An isoleucine on a helix of the target, a DUF3293 domain-containing protein from Nitrosomonas, offers a greasy foothold between a glutamate and an arginine. A neighboring helix adds more hydrophobic surface and a pair of arginines, and a 63-residue minibinder lies across both. All structures and outcomes described here are computed, and none has been tested in the laboratory.

Target sequence: MILNNSEISPDLVTNYCRTVYQVGIGVDALNLHIDQYSKPLQELLVLKNVSNAVIVSAYNPFSQIQSHERNLTAHAALLEILRRDTVSIIESKNIDPSGFWADEKSICVFGMNIVTARALGRQFSQNAVVWIGCDAAPRIVLLR

Starting binder: DYSGLPGLSDEQLAEFFRYLFENYTDEEVEAKADEILGDLDIENLIRFMAIMIRVANEVAAEQ

Predicted starting complex, target first:
Amino acid sequence: MILNNSEISPDLVTNYCRTVYQVGIGVDALNLHIDQYSKPLQELLVLKNVSNAVIVSAYNPFSQIQSHERNLTAHAALLEILRRDTVSIIESKNIDPSGFWADEKSICVFGMNIVTARALGRQFSQNAVVWIGCDAAPRIVLLR
Amino acid sequence: DYSGLPGLSDEQLAEFFRYLFENYTDEEVEAKADEILGDLDIENLIRFMAIMIRVANEVAAEQ
Repeated sequence: MILNNSEISPDLVTNYCRTVYQVGIGVDALNLHIDQYSKPLQELLVLKNVSNAVIVSAYNPFSQIQSHERNLTAHAALLEILRRDTVSIIESKNIDPSGFWADEKSICVFGMNIVTARALGRQFSQNAVVWIGCDAAPRIVLLR
Repeated sequence: DYSGLPGLSDEQLAEFFRYLFENYTDEEVEAKADEILGDLDIENLIRFMAIMIRVANEVAAEQ
């Protein structure tokens, strides 16, 4: 968790930290929690032979709600970048456990370095990305 | 001013991004990337980001 020099409100940071990051679809999906080690995630990193991953969303730039159509258009652009055969990806979903905020589509990208991950999030006007290092404990990385 | 970069081939763009990753700190590369990418149309943004991601992975694998 990056402390304190951010333009991003503490309430938003709290929301990011309580969010469940569900990687994968269906019964085999991994439910990831910020700052919590995940053995299945560690096993997935090993299976994919990478030491890093990032969860990135194109939804609701700067955490400002926009139309479903605009969110899907942004998500498609993000997918187009990632599918140009440079990285392994798994579809993911960012879930507010309180149920007050709608689910956000996201993508878990394996084998991406932090510089590229930050640049990607910034280009989609995101306040944060979820960084997964070799310890398999997801962390919030603030981009502003 | 990076206005000439869209006219380069994908190979030339890859060489340009490789030069950045090899010769600048992470913070400097991030700042330059923001400047380069911030004014691109969507077609070139997708093209540039994909190339940059590929090159970053190639450089990382060599270390």

At the start, binder helix 2 runs along the target helix that bears V115, R118, R122 and Q123, while binder helix 3 covers target I81, R84, M112, T116 and L120. Each variant makes one mutation in the current lead, the best design so far, and is compared with it.

The first variant, N57→L, is expected to reduce affinity. Binder N57, on helix 3, only grazes the target loop residues V87, G111, M112 and N113, yet with leucine the binder cannot be placed reliably. The exposed loop backbone may suit an amide, which can hydrogen bond, better than a hydrocarbon.

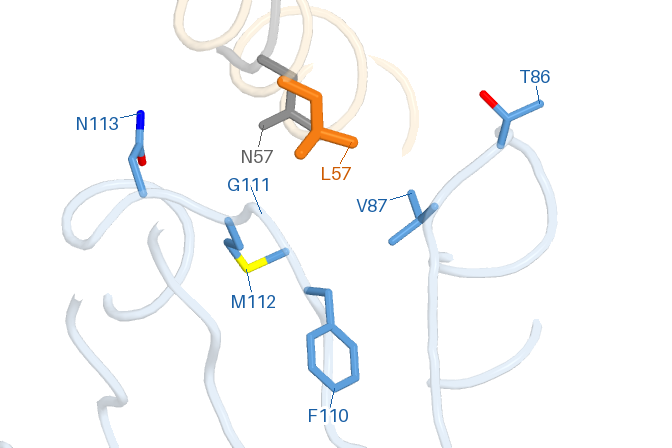
N57→L near target V87, G111, M112 and N113, with the old side chain in gray, the new one in orange and target residues in blue. Here and below, any dashes link polar atoms that lie close in one sampled model; only those that persist from model to model count as bonds in the text.

With A50→S, also on helix 3, the modelled interface improves. Alanine rests against target R84. Serine keeps that contact and adds a hydrogen bond to the backbone of target I81, probably gaining a polar interaction for very little extra bulk. This variant becomes the current lead.

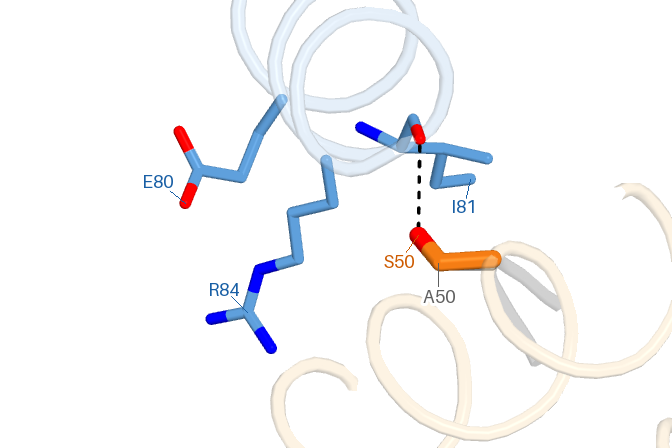
A50→S with target E80, I81 and R84.

L37→Y, on helix 2, is predicted to weaken binding greatly. Both side chains lie against target Q123, so the contacts do not explain the loss. The larger, rigid ring may be hard to accommodate.

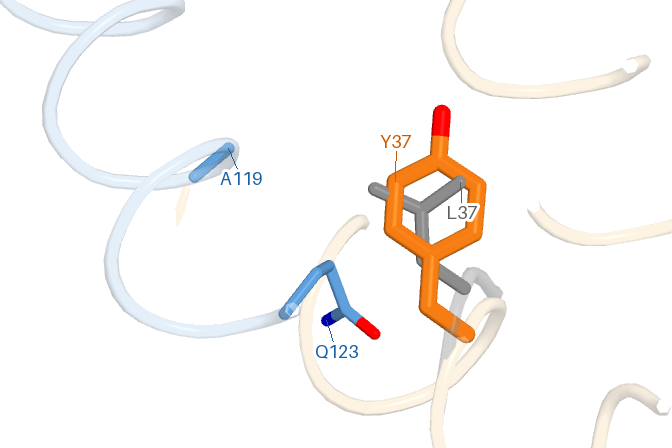
L37→Y beside target A119 and Q123.

For I46→Y on helix 3, the predicted effect is negative. Isoleucine touches target E80, I81 and R84, and tyrosine reaches A77 as well. Meanwhile the hydrogen bond from binder S50 moves from the backbone of I81 to that of R84, and binder I53 meets target D85. The ring seems to shift the helix, so a wider reach need not mean a better fit.

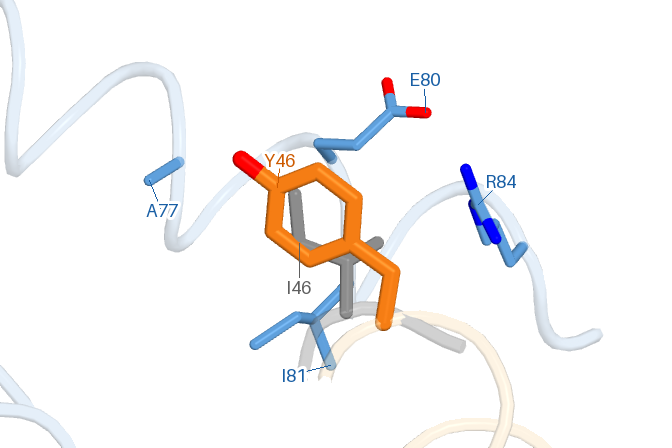
I46→Y among target A77, E80, I81 and R84.

Predicted affinity decreases sharply with M49→P. The methionine lies against target I81 and L120, and the proline variant yields no dependable model of the complex. Proline gives up that hydrophobic reach and lacks the backbone NH that helix 3 needs, either of which could be responsible.

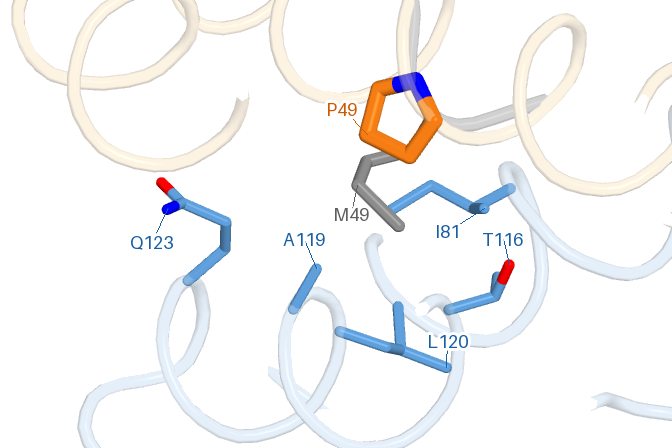
M49→P, laid onto the earlier design's pose, with target I81, T116, A119, L120 and Q123.

The modelled interface deteriorates with D26→S. The aspartate, on helix 2, sits against target V115, which serine scarcely reaches. Even a charged side chain can cover a hydrophobic neighbor with its carbon atoms, and the loss of this cover may be the cost.

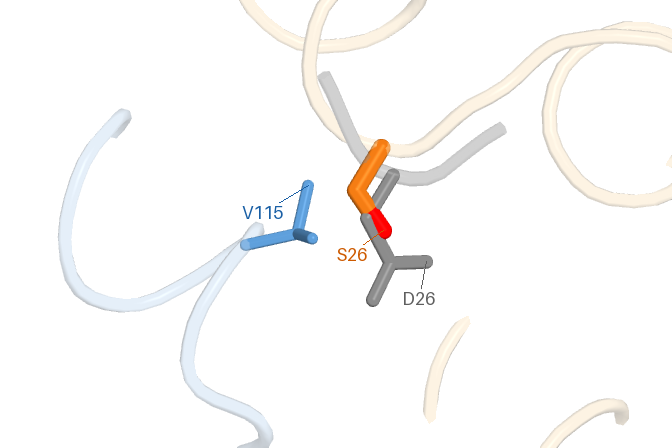
D26→S next to target V115.

At the same position, D26→G is expected to lower affinity. Contact with V115 again fades, and binder E30 loses the salt bridge it makes with target R122 in the current lead. Glycine also favors helices poorly, but the two results together point to the missing size or charge of aspartate.

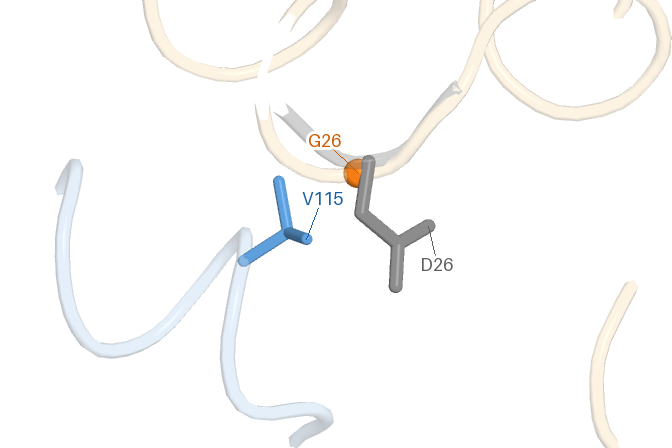
D26→G next to target V115.

I46→A is predicted to strengthen binding. Alanine gives up target E80 and R84 and touches only I81, but its neighbors rearrange. Binder I42 and L45 now meet I81, with L45 leaving Q123, and S50 trades its backbone hydrogen bond for one to target T86. A small side chain plausibly lets helix 3 settle more snugly around I81. The mutation joins S50 in the current lead.

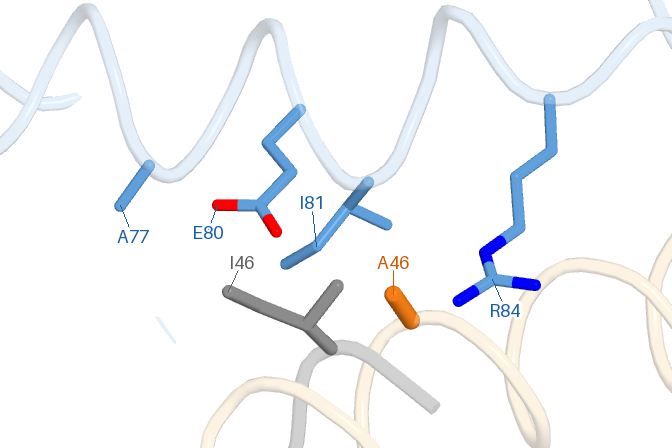
I46→A among target A77, E80, I81 and R84.

R47→I leaves predicted affinity essentially unchanged. Either side chain at this helix 3 position merely brushes target R84, which may be why exchanging a charge for a hydrocarbon matters so little. The current lead keeps R47.

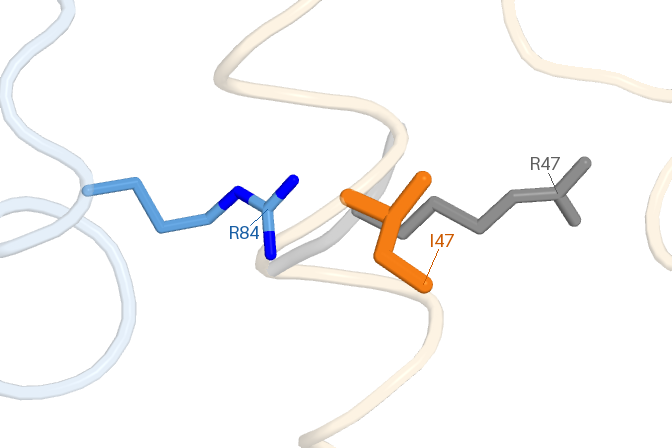
R47→I near target R84.

The predicted effect of E30→K is strongly negative. The glutamate, on helix 2, lies along target R118 and forms salt bridges with R118 and R122. With lysine, no binding arrangement emerges with any certainty. A positive charge facing these arginines probably turns attraction into repulsion.

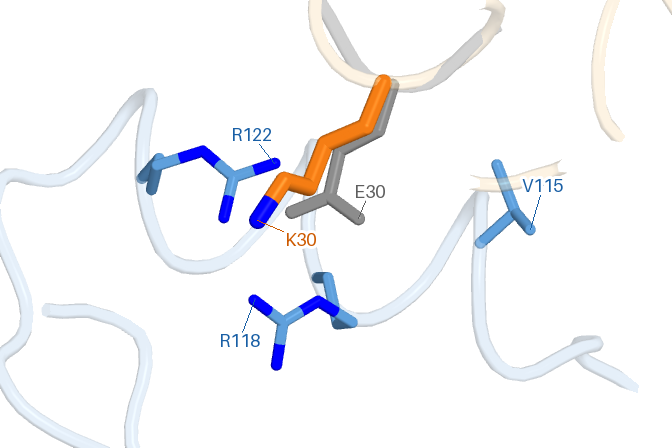
E30→K, laid onto the earlier design's pose, with target V115, R118 and R122.

M52→S is expected to reduce affinity substantially. Both residues make only marginal contact with target T116, although binder I53 loses its contact with target T86. So little change hardly accounts for the result. Methionine may support the binder's own core or hold helix 3 in position.

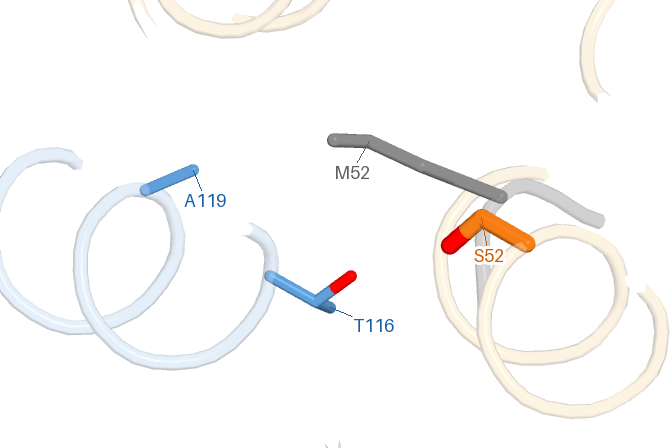
M52→S near target T116 and A119.

Predicted affinity falls with F21→H, on helix 1. Phenylalanine skims target N113, V115 and T116, whereas histidine skims only N113, and I53 again parts from T86. The more polar ring may be a poorer support for the helices that form the interface.

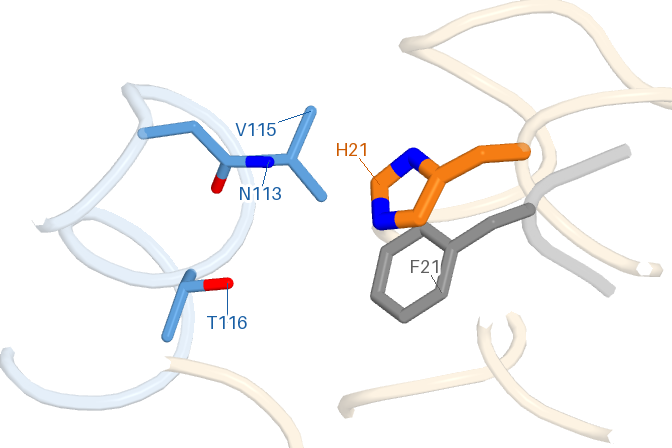
F21→H near target N113, V115 and T116.

With E30→P, the modelled interface deteriorates badly. Proline still touches target R118 but forms no salt bridges. Farther away, binder L37 leaves Q123 as L45 returns to it, and both S50 and I53 lose T86. Such widespread changes suggest that proline distorts helix 2, in addition to removing the charge.

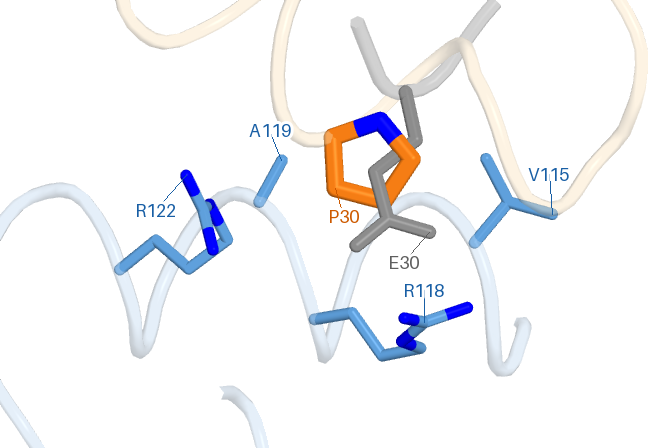
E30→P with target V115, R118, A119 and R122.

L45→I, on helix 3, is predicted to weaken binding considerably. Isoleucine retains the contact with target I81 and adds Q123, so no lost contact explains the outcome. It branches closer to the backbone than leucine does, which may suit the helix or the local packing less well.

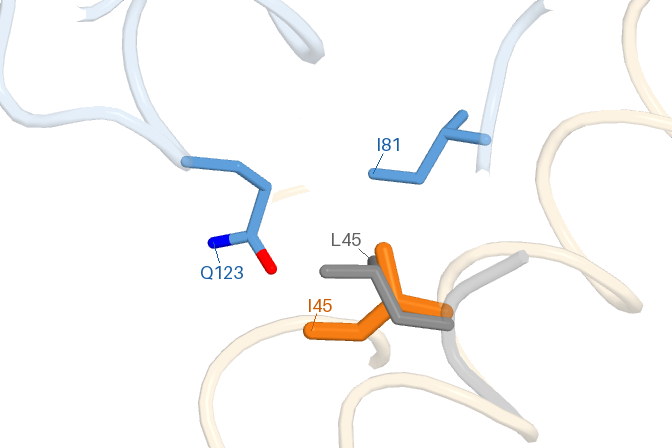
L45→I with target I81 and Q123.

Predicted affinity increases with M49→F. Phenylalanine keeps methionine's contacts with target I81 and L120 and extends to T116, A119 and Q123. Binder I42 gains target E80, while I53 lets go of T86. The broad ring appears to fill the hydrophobic space between the two target helices more completely. F49 is carried forward with A46 and S50.

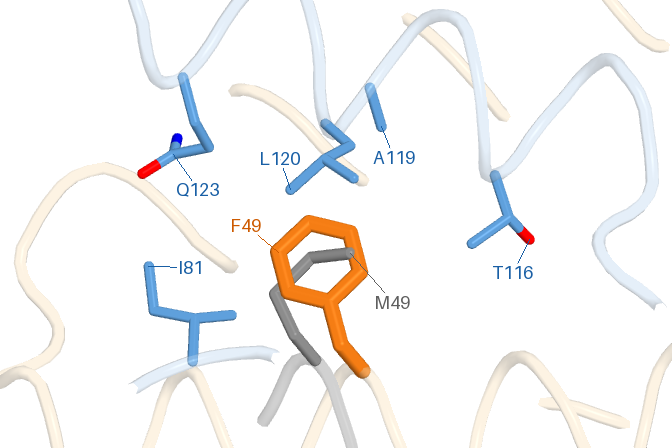
M49→F among target I81, T116, A119, L120 and Q123.

A46→L has a large negative predicted effect. Leucine reaches beyond target I81 to E80 and R84, much as the original isoleucine does. In exchange, binder I42 loses target A77 and E80, and L37 loses Q123. As with tyrosine, bulk here seems to push other parts of the binder out of place.

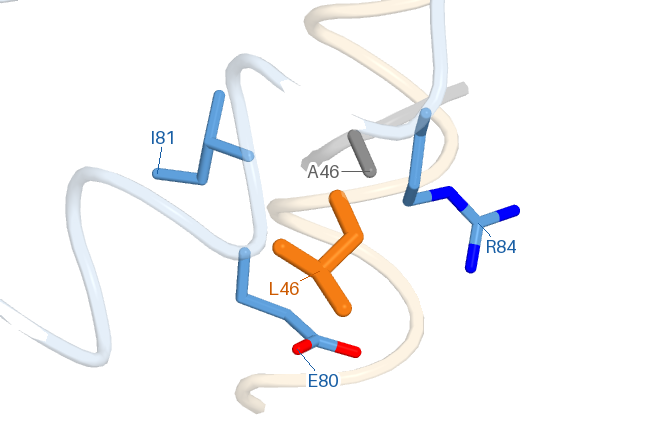
A46→L with target E80, I81 and R84.

E30→M is expected to make little difference to affinity. The salt bridges from this position disappear, but methionine lies along target V115, R118, A119 and R122. Binder E27 takes up a salt bridge with R118, and A46 gains contact with R84. These gains apparently offset the loss, so a negative charge at position 30 is replaceable, even though lysine and proline fare poorly. The current lead retains E30.

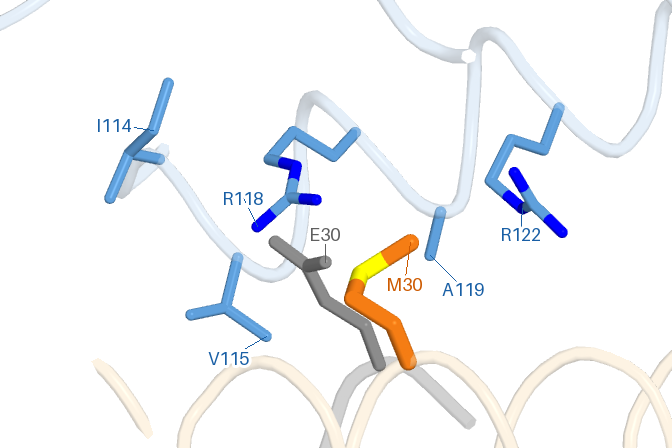
E30→M with target V115, R118, A119 and R122.

With A46→S, the predicted effect is about neutral. Serine stays against target I81 and forms hydrogen bonds to its backbone and to R84, while binder S50 loses its bond to T86. The polar gains and losses may cancel, and the result fits the idea that small size matters most here. A46 stays.

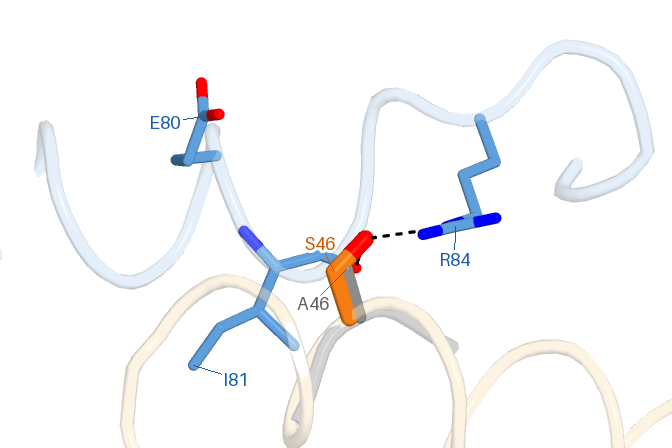
A46→S with target E80, I81 and R84.

The best design overall combines A50→S, I46→A and M49→F, all on helix 3. Its interface is modelled with confidence, and it is predicted to bind far better than the starting design.

Final binder: DYSGLPGLSDEQLAEFFRYLFENYTDEEVEAKADEILGDLDIENLARFFSIMIRVANEVAAEQ

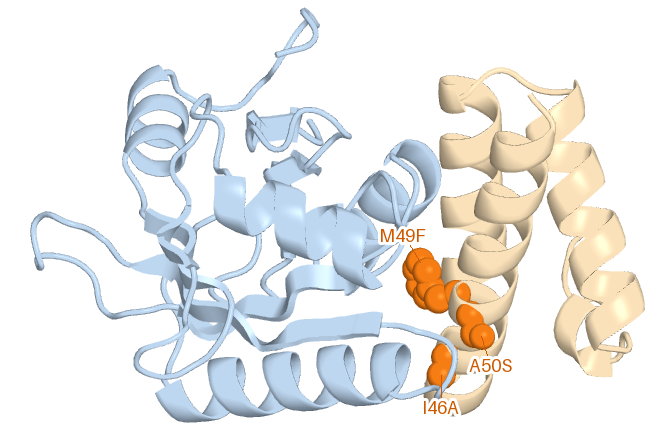
The whole final complex, with the target in pale blue, the binder in pale orange and the side chains that differ from the start as orange spheres.

For this target, the predictions favor a binder helix fitted closely around I81. Binder position 49 does best with a large hydrophobic ring spanning target I81, T116, A119, L120 and Q123. Position 46 needs a small side chain, alanine or serine, and position 45 prefers leucine to isoleucine. A serine at 50 supplies a hydrogen bond, to target T86 in the final model. At the end of this helix, N57 bonds to the backbone of target G111 in that model and is favored over leucine.

Along helix 2, the predictions favor aspartate at 26 against target V115 and leucine at 37 against Q123. Target R118 and R122 are well served by the acidic pair E30 and D34, although methionine does about as well at 30. Binder F21 and M52 are worth keeping despite their modest contacts, while position 47 tolerates isoleucine. The changes to avoid are proline within the interface helices, a positive charge at 30, bulk at 46, tyrosine at 37, and smaller or more polar replacements at 21, 26 and 52.